Interviewer: The target is dihydroneopterin aldolase from a Saprospiraceae bacterium: MNARVGIENAEFFSFHGYYPEERKSGHVFLVTAWVELGYSNKKDQVLSNTVNYENIFRISKEEMEIPRILLETVASDILIRLKTEFPEIRNGFVRIQKQAPQLGGKVESSFVEMTL

The starting minibinder is: QILTEDRLRELKRLFVKFVREIRSDLSDETIDGLFDIFMSIVERYYRSRSGTEDTDDNYKRAKTFFMQYLDGLERAGMSAEEIEEMIREARRQ

Computed backbone of the complex, before any changes:
């Protein structure tokens, strides 16, 4: 039995961007991240060394606080840290959306997605 | 309405207070310019979403964004001159 645990559309004001001016002014981003774990329903009070959404949010927040040129770098570092800290995870996913990007037209968001 | 006039004024007052605490070298004009950049980004995000117009919820979220903005500003270590140039560029649009 597999369980999927994650966060959806967590909001961050962060300073990622390819161009230097983007890294100075900042922007609003959304992070969606989840992992897949093996699950047993025999003991509902036991927290084995499994990742929970508090861990996922903490790692996501910490990586979003480090300005990067590429959002792929941020997504990769989130997944690498999750796998390193919680080797039992079977799969993982991160999406990072830049909200209301200034691309010369009306675009709700641009994004990167990465799978473990 | 994204924020009420009272909430916007309160947010600006807090912004000016906290920016002065980390950057006492910045003029009032420069701090106002930083607030304008910050709010333009946040307002553009809010306007791009459909959803409930809950000004108290928007105010709480804006405060979270502004704390993240302050943290980033402190880490960037820009000179007052660099900040002033950023503001001039933003005003040219």
């Amino acid at each position: 039995m597999n369980a999927r645990v994650g966060i959806e559309n967590a909001e961050f004001f962060s300073f990622h961007g390819y161009y230097p001016e983007e890294r100075k002014s900042g922007h609003v981003f959304l992070v969606t991240a989840w992992v897949e774990l093996g699950y047993s329903n025999k003991k509902d009070q036991v927290l084995s060394n499994t990742v929970n959404y508090e861990n996922i949010f903490r790692i996501s927040k910490e990586e979003m606080e480090i300005p990067r040129i590429l959002l792929e770098t941020v997504a990769s570092d989130i997944l690498i840290r999750l796998k390193t800290e919680f080797p039992e995870i079977r799969n993982g996913f991160v999406r990072i959306q830049k909200q209301a990007p200034q691309l010369g037209g009306k675009v709700e968001s641009s994004f990167v997605e990465m799978t473990l | 309405q994204i924020l009420t006039e009272d909430r916007l004024r309160e947010l600006k007052r807090l912004f000016v207070k906290f920016v002065r605490e980390i950057r006492s070298d910045l003029s009032d004009e420069t701090i106002d310019g930083l607030f304008d950049i910050f709010m333009s980004i946040v307002e553009r995000y809010y306007r791009s979403r459909s959803g409930t117009e809950d000004t108290d919820d928007n105010y709480k979220r804006a405060k979270t964004f502004f704390m993240q903005y302050l943290d980033g500003l402190e880490r960037a270590g820009m000179s007052a001159e660099e900040i002033e140039e950023m503001i001039r560029e933003a005003r040219r649009q």

Designer: Every structure and every change in binding here comes from a model's prediction, with nothing measured in the lab.

Interviewer: The first step is F65->Y/Y69->F, both in the binder's third helix. What happens?

Designer: Predicted affinity falls sharply. In the starting design, our reference, F65 rests against the target's E11, F12, F13 and V28, while Y69 lies on its F13 and F15. The variant cannot be placed reliably, so its contacts are unknown. An added hydroxyl at 65 may fit poorly among those mostly nonpolar neighbours, but Y69 loses its own at the same time.

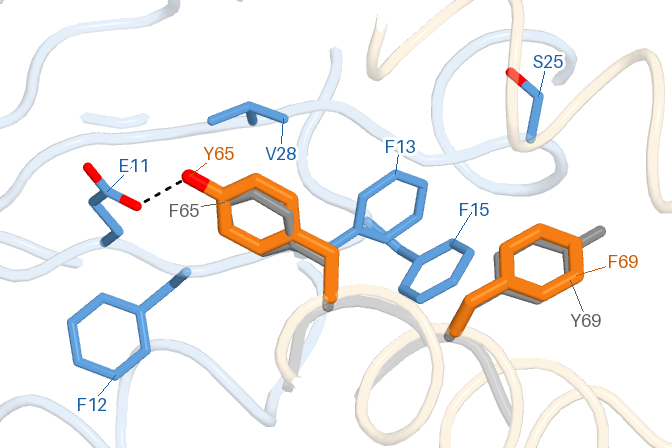
F65->Y/Y69->F near target E11, F12, F13, F15 and V28, with old side chains gray, new ones orange and target residues blue. In every panel, a dashed line is a polar contact in that particular model; the discussion ignores those that don't recur across predictions.

Interviewer: What about I41->V/Y69->N?

Designer: It comes out far behind in the prediction, again with no trustworthy placement. I41, in the second helix, normally touches target F13, S25 and H27. Both replacements shrink side chains around F13, which might leave that ring poorly covered, though neither can be blamed individually.

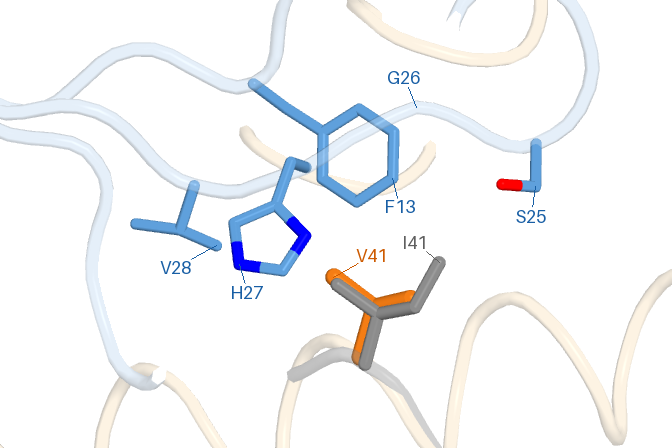
I41->V near target F13, S25 and H27, with the variant laid onto the earlier design's pose.

Interviewer: And S50->G/A76->L?

Designer: That pair is predicted to boost binding, and it becomes the reference. Position 50, in a loop, makes no lasting contact as either residue. A76 in the third helix makes none either, but leucine reaches the target's F15 and K24, and the binder's M86 picks up target S25. Leucine suits an aromatic ring and the hydrocarbon stretch of a lysine, so it is the likelier contributor, although the glycine could matter too.

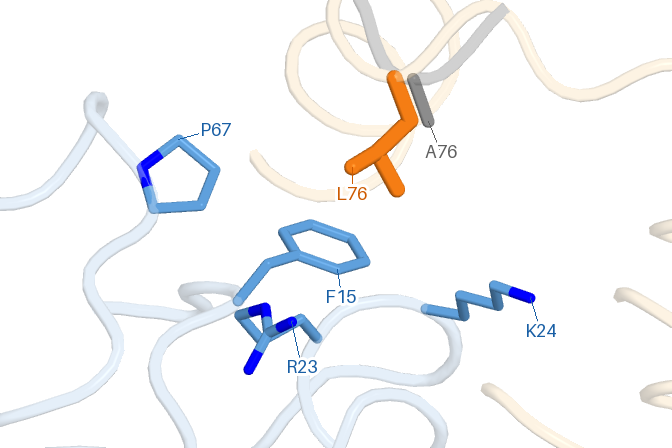
A76->L beside target F15, R23, K24 and P67.

Interviewer: How does S48->A/F65->V fare?

Designer: Predicted affinity drops steeply. A48, in the second helix, settles against target A100, which serine only grazes. V65 keeps target E11 and F13 but loses F12 and V28, and the binder's V42 also leaves F13. Binder Q68 gains a hydrogen bond to the E11 backbone, and binder D71 is no longer near the like charge of target E65, yet these don't compensate. I suspect valine is too short to fill in for the ring.

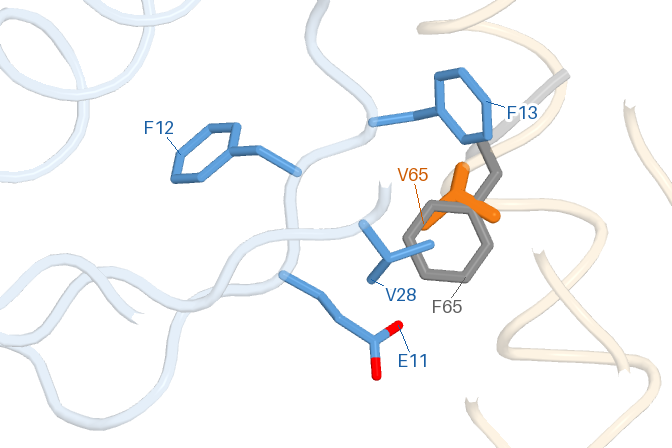
F65->V facing target E11, F12, F13 and V28.

Interviewer: What does Q68->R do by itself?

Designer: It is predicted to diminish binding greatly. From the third helix, Q68 lies against target F12 and F13 and hydrogen bonds to the F13 backbone. Arginine keeps F12, gives up F13 and bonds to the E11 backbone instead. Glutamine's length and neutral amide appear to match this stretch of strand in a way the longer, charged side chain cannot.

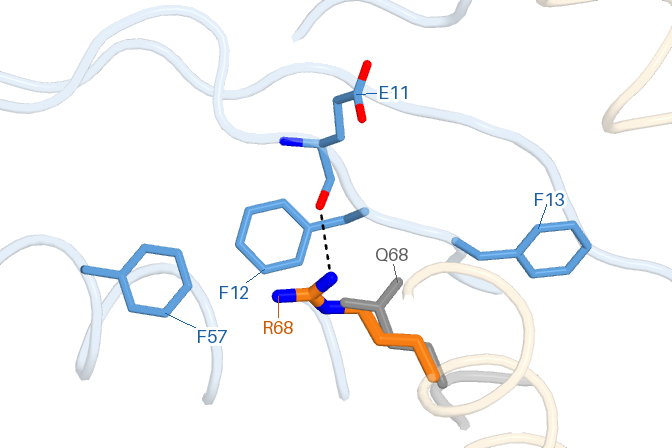
Q68->R with target E11, F12, F13 and F57.

Interviewer: Take Y45->K/R75->H.

Designer: The variant lands well behind in the prediction. Y45, in the second helix, hydrogen bonds to target E11 and lies across E11, V28 and Q99. Lysine forms a salt bridge with E11 and keeps V28, but loses Q99. Meanwhile, histidine at 75 in the third helix drops arginine's salt bridge to target E65. Either loss could be responsible, and the new charge pair doesn't rescue the design.

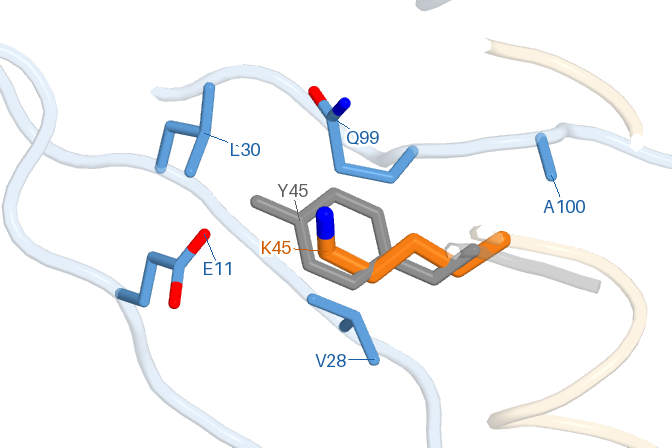
Y45->K among target E11, V28, L30, Q99 and A100.

Interviewer: What is the result of R49->Q, in the second helix?

Designer: Predicted affinity rises, and this replacement joins S50->G/A76->L in the reference. R49 forms a salt bridge with target E11, whereas glutamine only brushes it, so the contacts don't explain the gain. Since the binder's R61 already pairs with E11, another arginine there may be redundant, but that is a guess.

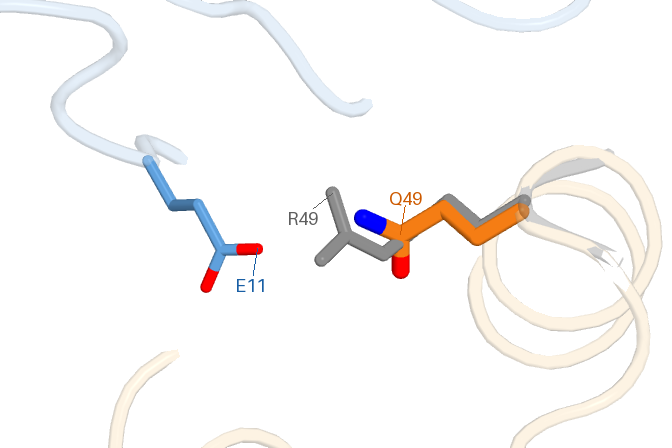
R49->Q next to target E11.

Interviewer: Suppose we make I41->R/F65->L.

Designer: Predicted binding is about level, so the reference stays. R41 keeps target F13 and H27 and adds hydrogen bonds to S25 and the G26 backbone. L65 holds target E11, F12 and F13 but misses V28. Elsewhere, binder Y45 gains target L30, while binder V42 and Q68 stop resting against F13. Gains and losses may cancel, and leucine seems able to cover much of the phenylalanine's site.

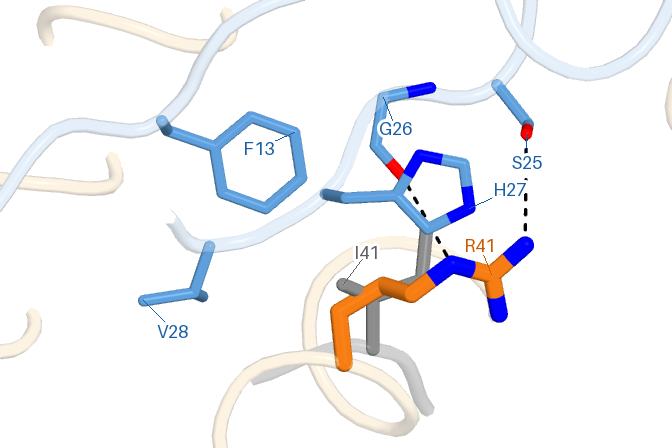
I41->R with target F13, S25, G26 and H27.

Interviewer: And R61->V/R75->N, both in the third helix?

Designer: They are predicted to diminish binding. R61 loses its salt bridge to target E11, which valine scarcely reaches, and R75 loses its bridge to target E65, with asparagine finding no stable partner. At least one of these charge pairs probably helps, though this step can't say which.

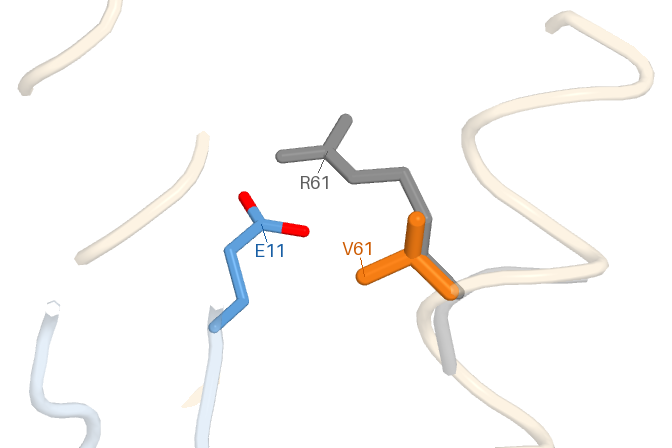
R61->V opposite target E11.

Interviewer: How about I41->R/L73->I?

Designer: This combination comes out behind in the prediction. R41 again bonds to target S25 and the G26 backbone and touches F13, but this time lacks H27. Position 73, in the third helix, only skims target F15 either way. The missing H27 contact might matter, or isoleucine's branching might suit the helix less well. Neither variant with R41 overtakes the reference, despite the extra hydrogen bonds.

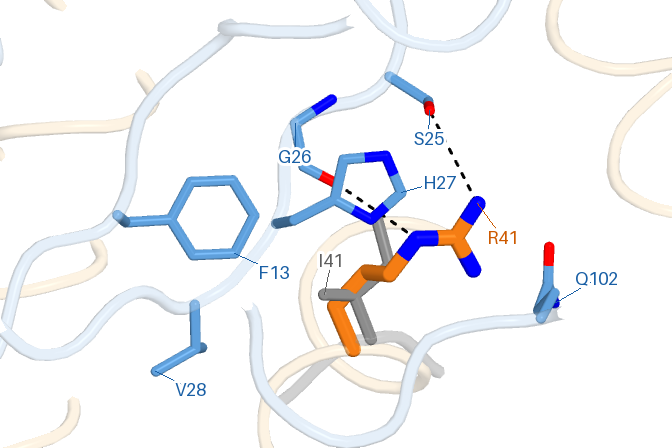
I41->R near target F13, S25, G26, H27 and Q102.

Interviewer: What follows from Y45->N alone?

Designer: Predicted affinity falls. Asparagine retains target V28 but loses Q99 and E11, hydrogen bond included. Binder V42 also comes off target F13, although binder S48 gains A100. A small polar side chain apparently can't span the strand surface that the tyrosine ring covers.

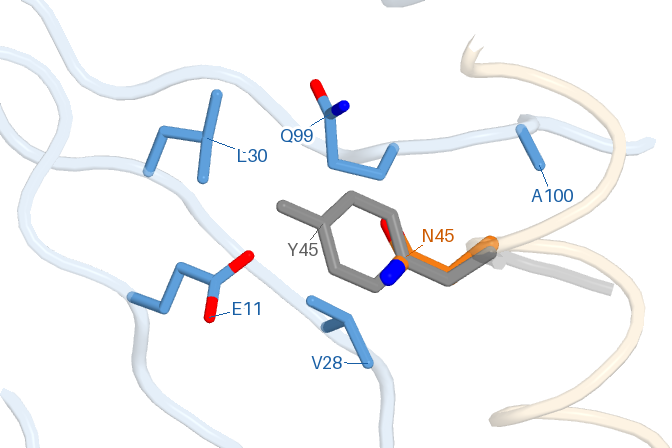
Y45->N with target E11, V28, L30, Q99 and A100.

Interviewer: And I37->V, in the second helix?

Designer: The prediction hardly moves, and the replacement isn't kept. Both side chains make only glancing contact with target S25, so removing a methyl group probably costs little.

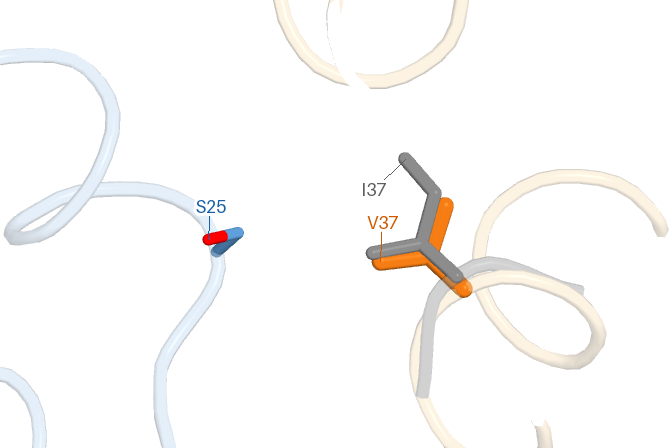
I37->V near target S25.

Interviewer: Consider I41->Y/R61->Q.

Designer: Predicted affinity falls a long way, and the model finds no dependable arrangement for the complex. Tyrosine may be too bulky for isoleucine's place against target F13, S25 and H27, while glutamine lacks the charge for R61's salt bridge to target E11. Without reliable new contacts, both explanations remain tentative.

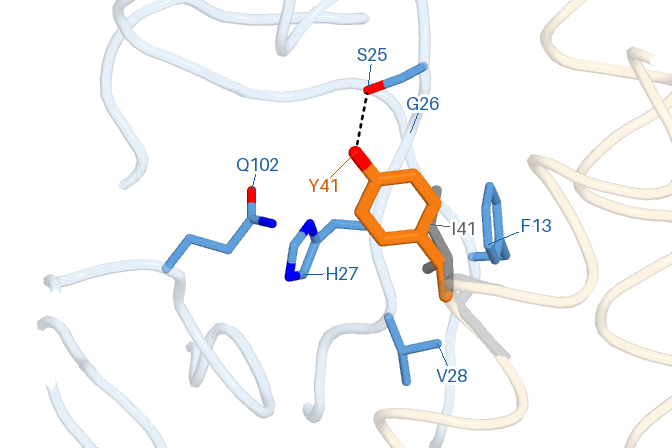
I41->Y near target F13, S25, H27 and V28.

Interviewer: What does the model make of E43->L/Y45->F?

Designer: It predicts essentially unchanged binding, so we keep the reference. Position 43, in the second helix, stays clear of the target as either residue. F45 cannot hydrogen bond to target E11, but it still lies on E11, V28 and Q99 and adds L30. Alongside the lysine and asparagine results, this suggests the ring matters more than the hydroxyl.

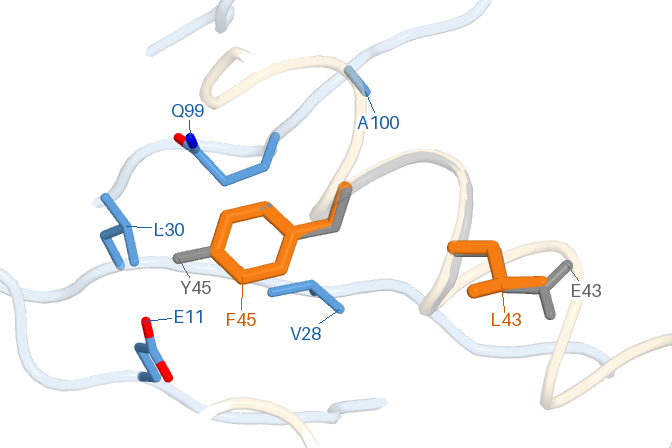
E43->L/Y45->F, shown with target E11, V28, L30, Q99 and A100.

Interviewer: And I37->L?

Designer: It comes out even in the prediction and is set aside. Leucine, like isoleucine and valine, just brushes target S25. This peripheral position seems indifferent among these aliphatic side chains.

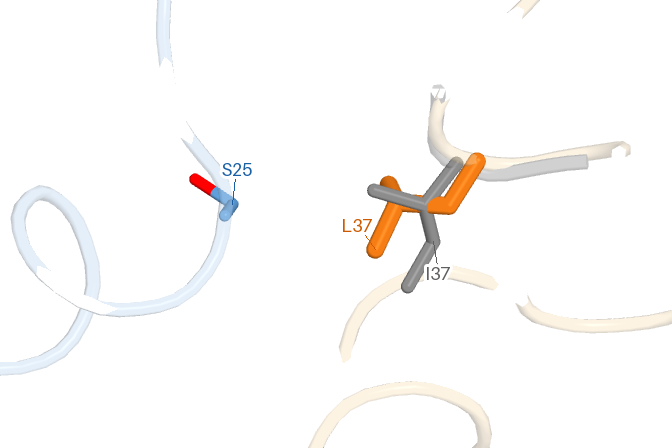
I37->L near target S25.

Interviewer: What happens with Y69->A?

Designer: Predicted affinity holds roughly steady, leaving the reference in place. Alanine still touches target F13 but loses F15, which binder F38 now contacts. Binder L76 trades target K24 for P67, and binder I41 loses S25. Neighbours appear to make up for the missing ring. That casts some suspicion on F65->Y and I41->V in the earlier pairs, though those involved different residues at 69 and an earlier reference.

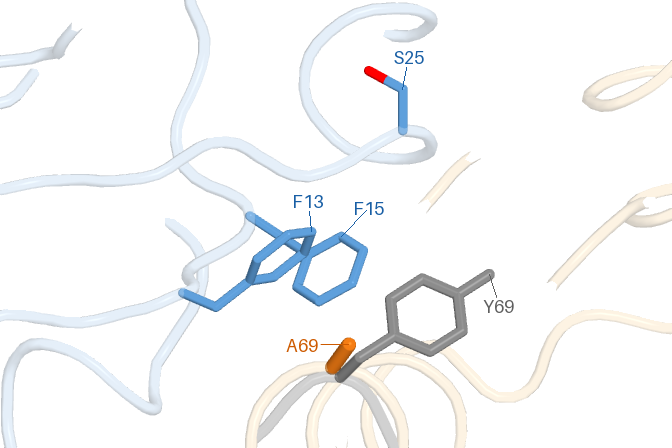
Y69->A beside target F13, F15 and S25.

Interviewer: And R44->V/L76->I?

Designer: There is no clear change in predicted binding, and neither is carried forward. R44, in the second helix, hydrogen bonds to the backbone of target A100 and lies along A100 and Q102, whereas valine merely grazes A100. I76 keeps target F15 but loses K24. The contacts don't account for so little effect, though the lost ones may simply contribute little.

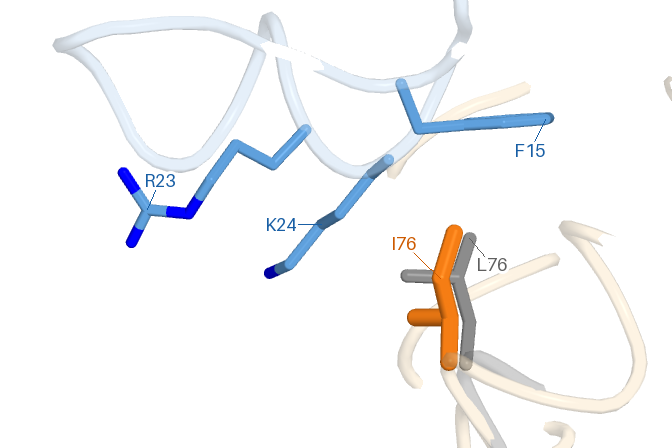
L76->I with target F15, R23 and K24.

Interviewer: Which design comes out on top overall?

Designer: The one carrying R49->Q/S50->G/A76->L, which has higher predicted affinity than the start and a confidently modelled interface. Its sequence is: QILTEDRLRELKRLFVKFVREIRSDLSDETIDGLFDIFMSIVERYYRSQGGTEDTDDNYKRAKTFFMQYLDGLERLGMSAEEIEEMIREARRQ

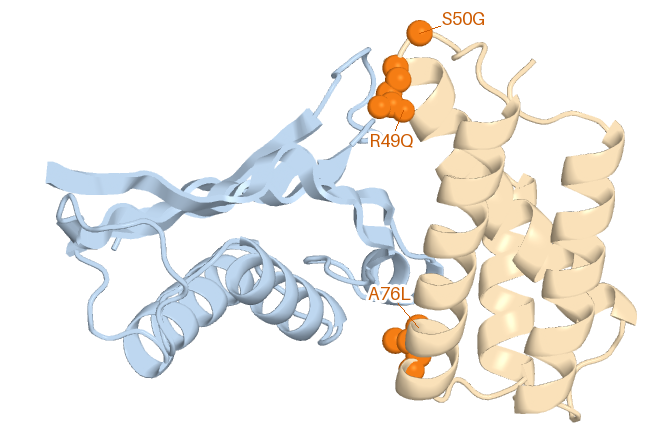
The final complex, with the target pale blue, the binder pale orange and side chains that differ from the start as orange spheres.

Interviewer: So what does this target want from a binder?

Designer: The predictions favor a largely nonpolar surface around the target's F13, supplied by binder F38, I41, V42, F65 and Y69. They favor glutamine at 68 to meet the F13 backbone, and an aromatic ring at 45 across target E11, V28 and Q99. Position 65 seems to need a sizeable hydrophobic side chain, phenylalanine or possibly leucine, and isoleucine remains the safest choice at 41. Leucine at 76, part of a favored pair, extends the interface to target F15 and K24.

Charge is more selective. The predictions support keeping R61 and R75 opposite target E11 and E65, but prefer neutral glutamine to arginine at 49. Position 37 accepts similar aliphatic residues, 69 tolerates alanine, and R44 appears replaceable.

The clearest things to avoid are arginine at 68 and asparagine at 45. Lysine at 45, and valine or tyrosine at 41 or 65, are also suspect, though they appear only in paired replacements.